# Antibody Fv variants against a Lactobacillus FeS cluster biogenesis protein

The target is an FeS cluster biogenesis domain-containing protein from Lactobacillus, or possibly one domain of it.

Target sequence: MTDLKTISINVKDEAKAIIAKHVKPGQVVLLTLDDGSNKYSTQGGTCTIGADFQLVVVDKQDPAYDIVLENNAGFEMYTSSDEMAFLTDGLVLNARNALISLSDNSGIIDGAVSVNEYHPHALTAEEMKAGKTC

The site centers on two loops, L87 to L91 and D104 to G107, together with neighboring strands and the helical residues M84 to F86. The binder is an antibody Fv.

Starting design: VH: QVQLVQSGAEVKKPGSSVKVSCKASGYTFTDYDISWVRQAPGQGLEYLGIINSEYGQTNYNEKFKGRVTITADKSTSTAYMELSSLRSEDTAVYYCARSGATLDPEERGMSVWGQGTMVTVSS VL: DVVMTQSPLSLPVTLGQPASISCRSSQSLEEFSDDSNLYWFQQRPGQSPRRLIYEASNRSSGVPDRFSGSGSGTDFTLKISRVEAEDVGVYYCMQDDFRPYTFGQGTKLEIK

Structure prediction before any mutation:
């Protein structure tokens, strides 16, 4: 088994405080595209040029997200090569007015990164009839 | 010692291309981005673009309208900037600079610079 | 593009006296955070730029404490408390919040 790749992410204090409200002991935070490409996505694509991102809180590590995000906030964090295709290095999570932003060494990537708690859920027949998609 | 060493000065004709190299040493090349900035004689600094040396992802200043291509060779720890369809106004010193991938914000923002490469475009 | 406007463009200073350079951005550098991604660079004659200040007010390692940065939003200042002969050169502000990165026009500091 090879060691997982590790990339640094600087989680600033205001972003840390927002994320921490959602993270219980033992939970993991994933940096994911929010574009319909993965099971965590909340939308089927993006409405803006570039990529949309989210932070997803899960109960245990997802093997598909095998890049470790070393951070200064004490979270267990991961991403994948799919996300890294849209990012340079120097990752920073910052916040203003309770909105999280993601930047890298090329500048701001996403000015409105949501934090979502993932709950695996099979759609009921009732929910499917209501036209829910995901 | 962290160093970025660039290739030597070049004289080019209008309409040709130039490819400037930037060889990194004293650190793990794939842990840092390389950006490119130019400075026309007697003028200020202008950003061209950046590359992720590990994954090859780039971001370019749109002013160059697809004339700039930035690449990286992990095996030689070298980044390259190629500017095509050269014009006399492309005469400048071209710099590479390193931006950090660490938790330390001091390494962000072009913390280490190469010595510069003079590119002269003349008939 | 975010326009970075420096003032003054030429700054003759007597040795040992303070100097102050202004930088104004056309858009707030606090739109996405309380941290301003504003940098100051020094370019001595014939040399590559050297970063002095990051995040508006933090000195880079090895930069003398006579250099200080301040400001937020759209208005930023680099101060040199006591100018020395080695401080001659051109000073640039830069922002990296908005793509593409943009620099001020430069302020040439000279000893009079």
């Amino acid at each position: 088994m090879t060691d997982l790749k590790t990339i640094s992410i600087n989680v600033k204090d205001e972003a840390k405080a927002i994320i921490a409200k959602h993270v219980k002991p033992g939970q993991v935070v994933l940096l994911t595209l929010d574009d319909g490409s993965n099971k965590y996505s909340t939308q089927g694509g993006t409405c803006t040029i570039g990529a949309d991102f989210q932070l997803v809180v899960v109960d245990k590590q997802d093997p598909a997200y095998d890049i470790v995000l070393e951070n200064n906030a004490g979270f267990e964090m991961y991403t994948s090569s799919d996300e890294m295709a849209f990012l340079t290095d120097g990752l920073v999570l910052n916040a203003r007015n309770a909105l999280i932003s993601l930047s890298d060494n090329s500048g701001i990537i996403d000015g409105a990164v949501s934090v979502n708690e993932y709950h695996p859920h099979a759609l009921t027949a009732e929910e499917m009839k209501a036209g829910k998609t995901c | 010692q962290v160093q970025l060493v660039q290739s030597g000065a070049e004289v080019k004709k209008p309409g040709s291309s130039v490819k400037v190299s930037c060889k990194a040493s004293g650190y793990t090349f794939t842990d840092y981005d390389i950006s490119w900035v130019r400075q026309a004689p007697g003028q200020g600094l202008e950003y061209l673009g950046i590359i992720n040396s590990e994954y090859g992802q780039t971001n370019y200043n749109e002013k160059f309208k697809g004339r700039v291509t930035i690449t990286a060779d992990k095996s030689t720890s070298t980044a390259y900037m190629e500017l095509s369809s050269l014009r006399s106004e492309d005469t400048a010193v071209y710099y590479c600079a390193r931006s950090g991938a660490t938790l330390d914000p001091e390494e962000r923002g072009m913390s280490v610079w190469g010595q510069g490469t003079m590119v002269t475009v003349s008939s | 593009d975010v326009v970075m406007t420096q003032s003054p463009l030429s700054l003759p200073v007597t040795l040992g006296q303070p100097a102050s350079i202004s930088c104004r951005s056309s858009q707030s550098l606090e739109e996405f955070s309380d941290d301003s991604n504003l940098y100051w660079f020094q370019q001595r004659p014939g040399q590559s730029p050297r970063r002095l200040i990051y995040e508006a007010s933090n000195r880079s390692s090895g930069v003398p404490d006579r250099f200080s940065g301040s400001g937020s939003g759209t208005d930023f200042t680099l101060k040199i408390s006591r100018v020395e002969a080695e401080d001659v050169g051109v000073y640039y502000c830069m922002q990296d919040d908005f793509r593409p990165y943009t620099f001020g026009q430069g302020t040439k500091l000279e000893i009079k």

Heavy- and light-chain residues carry the prefixes H: and L:, target residues have no prefix, and numbering is sequential along each chain. Every structure is a computed model, and every binding outcome is predicted rather than measured. Each trial alters the best design so far, called the parent sequence.

Trial 1. H:I50W replaces a CDR-H2 isoleucine that rests against N105 and S106. For this binder, the swap is predicted to hinder binding severely. The variant cannot be placed reliably on the target, but the bulky indole probably does not fit so close to the loop. The parent sequence stands.

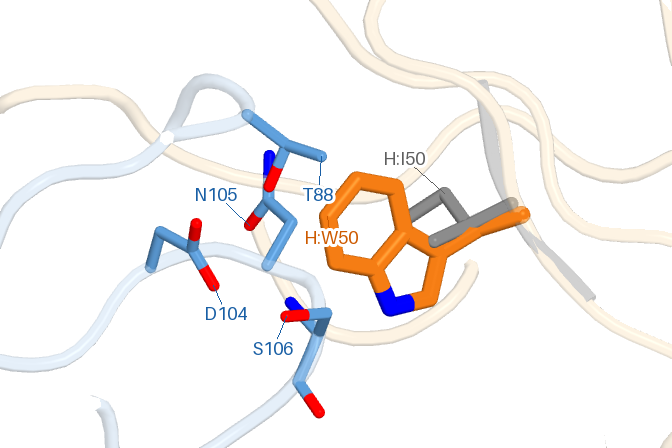
H:I50W overlaid on the parent pose, with the old side chain gray, the new one orange, and target residues T88, D104, N105 and S106 blue. These views use one predicted model apiece and draw its polar contacts as dashes; some don't hold up in repeat predictions, and the text doesn't count them.

Trial 2. L:F32I changes a CDR-L1 phenylalanine that lies against S101, I108 and G111 and hydrogen-bonds to S101 through its backbone. The predicted direction for binding is downward, and the swap is dropped. The new contacts are uncertain, but a branched side chain may cover this patch less well than a flat ring.

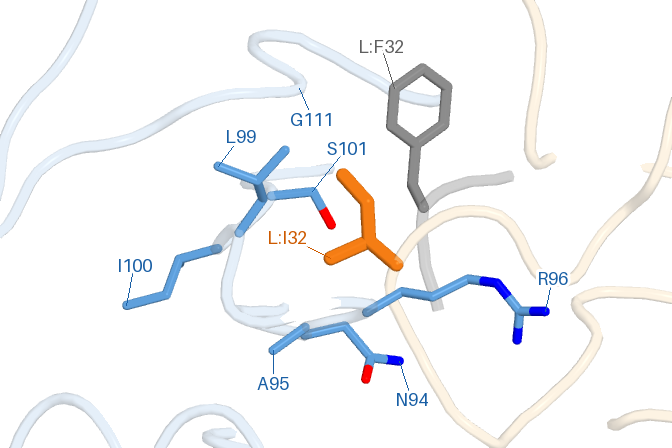
L:F32I overlaid on the parent pose, near target residues N94, R96, S101 and G111.

Trial 3. H:N52Q/L:D97E lengthens two side chains. H:N52 in CDR-H2 hydrogen-bonds to the L87 backbone and touches T88, while L:D97 in CDR-L3 pairs backbone to backbone with I108. The variant is expected to lose much of its affinity and is set aside. No dependable pose emerges. The extra length could misalign closely spaced hydrogen bonds, though neither swap can be blamed individually.

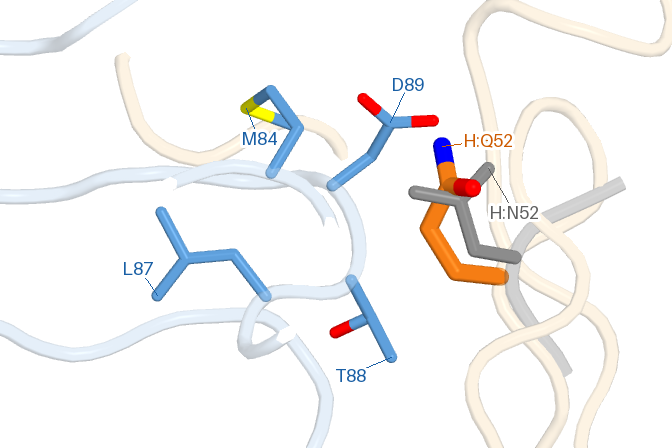
H:N52Q overlaid on the parent pose, near target residues L87, T88 and D89.

Trial 4. L:D34G/L:R99L removes two charges. L:D34 in CDR-L1 forms a salt bridge with R96 and sits near the like-charged E14. L:R99 in CDR-L3 rests on S106 and hydrogen-bonds to its side chain and backbone. The computed call on binding is strongly unfavorable, so both original residues stay. The geometry is unresolved, but neither replacement can supply those polar side-chain contacts, and either loss may matter.

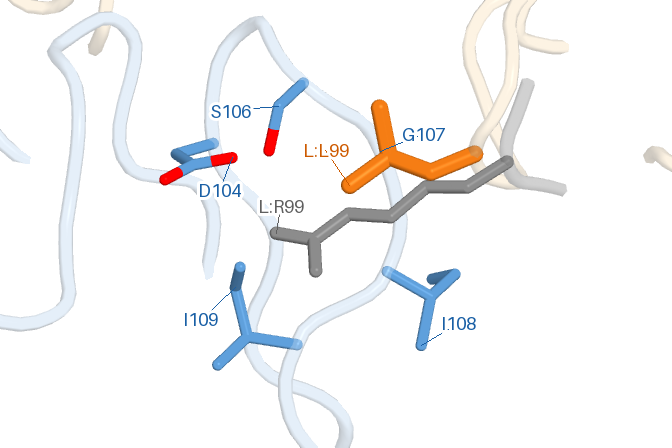
L:R99L overlaid on the parent pose, near target residues D104, S106 and I109.

Trial 5. H:G100T adds a side chain to a CDR-H3 glycine whose backbone hydrogen-bonds to N105. Carrying it, the binder is predicted to bind far worse than the parent sequence, which is retained. With no trustworthy model, one can only infer that threonine crowds the target or disfavors a backbone shape open to glycine.

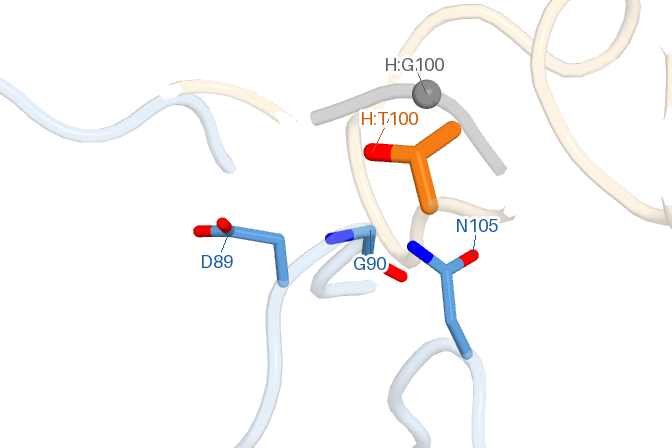
H:G100T overlaid on the parent pose, near target residues D89, G90 and N105.

Trial 6. L:F32L/L:R99Q replaces both the ring against S101, I108 and G111 and the arginine bonded to S106. Relative to the parent sequence, predicted binding deteriorates sharply, and the pair is discarded. The new contacts are unknown. Leucine lacks the aromatic face, and glutamine lacks arginine's reach and charge, so both could contribute.

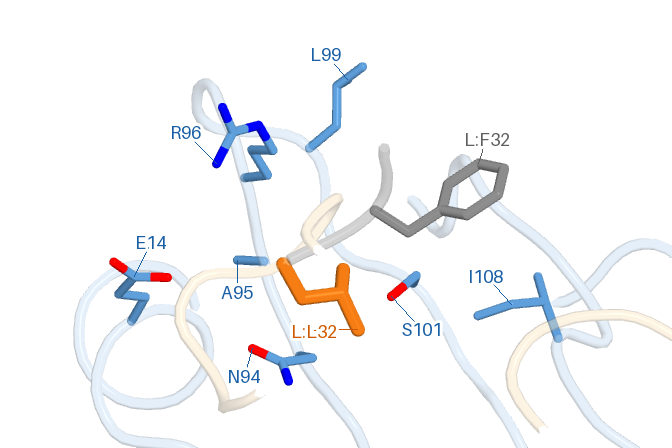
L:F32L overlaid on the parent pose, near target residues R96, S101 and I108.

Trial 7. H:R108G removes a CDR-H3 side chain that hydrogen-bonds to the D104 backbone. In this Fv, the swap is expected to hinder binding greatly and is not kept. No reliable pose is found. Losing the hydrogen bond is a plausible cause, and glycine may also loosen the loop.

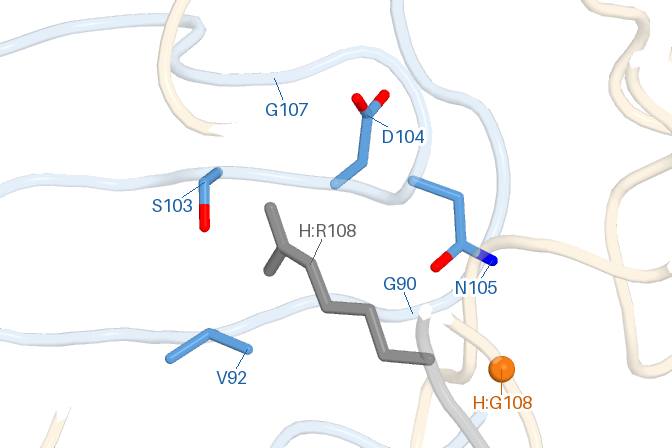
H:R108G overlaid on the parent pose, near target residues G90, V92 and D104.

Trial 8. L:D34K/L:Y101L reverses the charge paired with R96 and replaces a CDR-L3 tyrosine that touches S106 and hydrogen-bonds to the N105 and S106 backbones. Predicted binding moves steeply downward, leaving the parent sequence in place. The complex is too uncertain to read. Lysine might suit E14 but would be expected to repel R96, and its effect cannot be separated from that of the leucine.

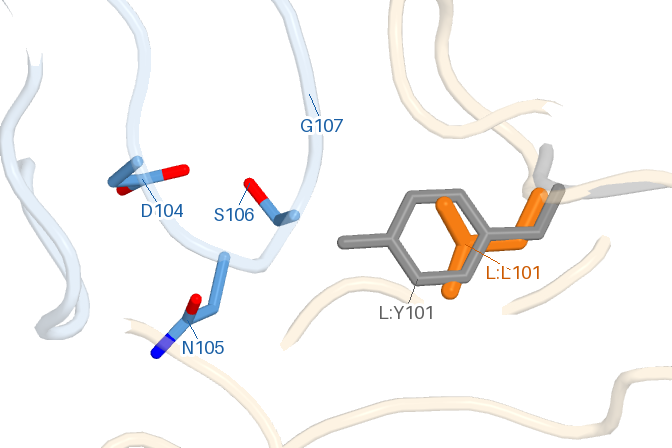
L:Y101L overlaid on the parent pose, near target residues D104 to G107.

Trial 9. H:R108W puts a large aromatic group in place of the arginine that reaches the D104 backbone. The variant is predicted to lose a great deal of affinity and is dropped. It has no dependable pose. Since glycine also fares poorly here, the position probably needs arginine's long, positively charged hydrogen-bond donor more than bulk.

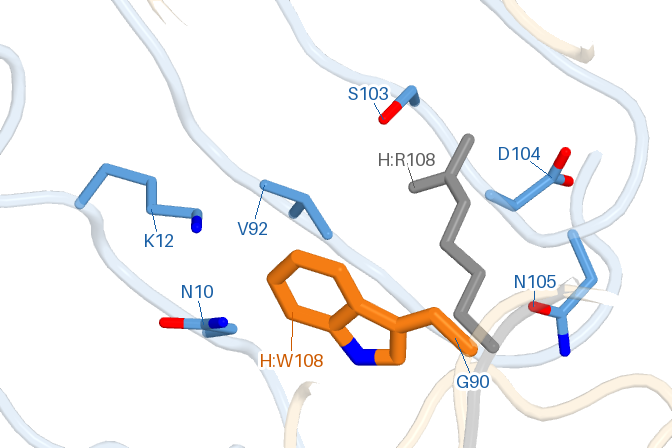
H:R108W overlaid on the parent pose, near target residues V92, S103 and D104.

Trial 10. L:F32S substitutes a small polar residue for the ring covering S101, I108 and G111. Evaluated for predicted binding, the swap is strongly unfavorable, and phenylalanine stays. Serine's contacts cannot be assigned. The loss exceeds that with isoleucine, suggesting that nonpolar bulk does part of the job and the ring does it better.

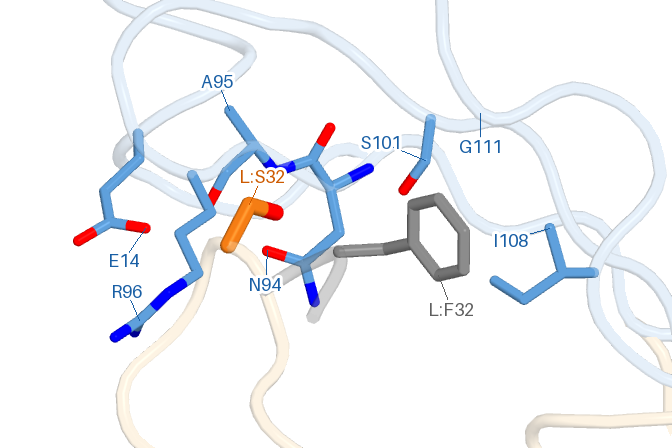
L:F32S overlaid on the parent pose, near target residues S101, I108 and G111.

Trial 11. H:Q57A shortens a CDR-H2 glutamine lying against the helical residues A85 and F86. With this swap, the binder is predicted to bind far better, and it becomes the parent sequence. Alanine contacts F86 and L87, and H:Y55 now reaches I67. Hydrogen bonds from H:D33 to T88 and from L:Y101 to the S106 backbone are lost. A small nonpolar group likely lets CDR-H2 settle more comfortably against this hydrophobic patch.

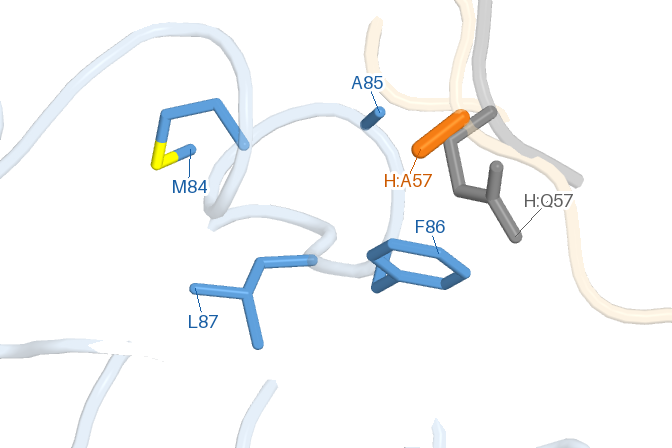
H:Q57A beside target residues M84, A85, F86 and L87.

Trial 12. H:A101S adds a hydroxyl to a CDR-H3 alanine that only grazes S8, G90 and N105. Relative to the parent sequence, predicted binding improves, and the swap is carried forward. Serine makes only marginal contact with S8, so the contacts do not explain the gain.

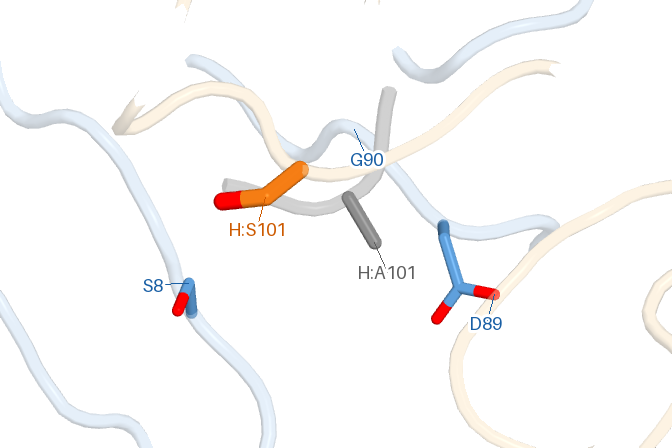
H:A101S beside target residues S8, D89 and G90.

Trial 13. H:T102G/L:Y101P alters both CDR3 loops. The threonine touches G90 and V92 and hydrogen-bonds to the L91 backbone. The tyrosine lies against N105 and S106 and bonds to the N105 backbone. The computed direction for binding is upward, and both swaps join the parent sequence. The H:G102 backbone hydrogen-bonds to N10, and L:P101 rests on S106. H:G100 gains a backbone pairing with G90 and L:R99 meets G107, while H:I50 leaves S106. Glycine may let CDR-H3 lie closer to the target and proline may stiffen CDR-L3, but neither is tested alone.

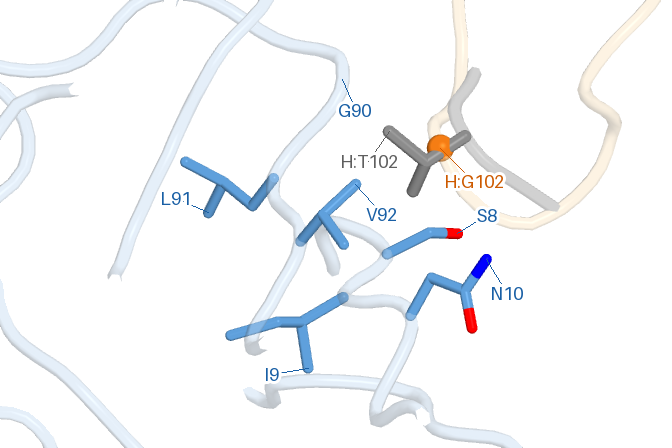
H:T102G beside target residues N10, G90, L91 and V92.

Trial 14. L:E30L/L:D96L turns two acidic residues into leucines. L:E30 in CDR-L1 hydrogen-bonds to R96 through its backbone, and L:D96 in CDR-L3 only brushes N105, S106 and G107. For this binder, the pair is predicted to help binding and is kept. L:L30 preserves the backbone bond, and L:L96 packs against S106. Elsewhere, H:Y55 meets K5, H:R108 meets V92, and the L:F32 backbone bond to S101, seen in the starting design, is regained. Contacts of H:A57 with L87 and L:R99 with G107 disappear. Better packing and less charge to desolvate may account for the gain, which belongs to the pair.

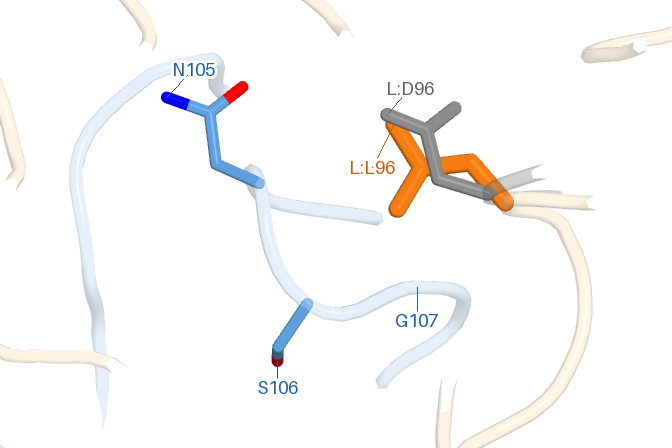
L:D96L beside target residues N105, S106 and G107.

The best design overall carries H:Q57A/H:A101S/H:T102G/L:E30L/L:D96L/L:Y101P. It is predicted to bind far better than the starting design, and its interface is modeled with confidence.

Final design: VH: QVQLVQSGAEVKKPGSSVKVSCKASGYTFTDYDISWVRQAPGQGLEYLGIINSEYGATNYNEKFKGRVTITADKSTSTAYMELSSLRSEDTAVYYCARSGSGLDPEERGMSVWGQGTMVTVSS VL: DVVMTQSPLSLPVTLGQPASISCRSSQSLLEFSDDSNLYWFQQRPGQSPRRLIYEASNRSSGVPDRFSGSGSGTDFTLKISRVEAEDVGVYYCMQLDFRPPTFGQGTKLEIK

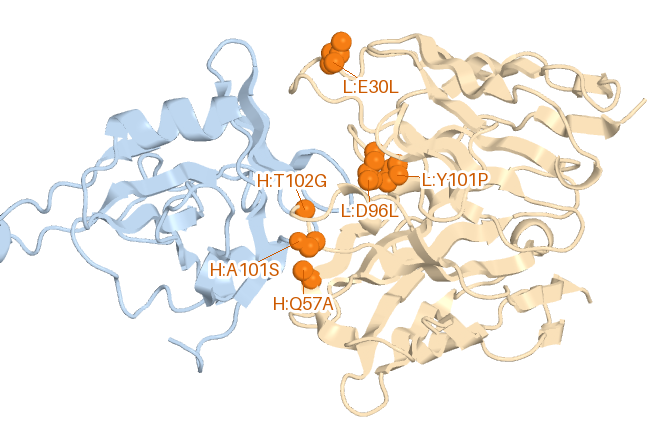
The whole final complex, with the target pale blue, the binder pale orange, and side chains that differ from the start as orange spheres.

The predictions favor a binder that surrounds the D104 to G107 loop with both hydrogen bonds and compact nonpolar groups. Single swaps support arginine at H:108 for the D104 backbone, glycine at H:100 and isoleucine at H:50 beside N105, and phenylalanine at L:32 over S101, I108 and G111. They also favor a small alanine at H:57 against F86 and, for unclear reasons, serine at H:101.

The evidence from paired swaps is less specific. It favors glycine at H:102 with proline at L:101, and leucines at L:30 and L:96. It also argues for keeping the polar contacts of H:N52 with L87, L:D34 with R96, L:D97 with I108, and L:R99 with S106. The predictions disfavor added bulk at H:50 or H:100, loss of the ring at L:32, and removal of the charged side chains that reach R96, D104 and S106.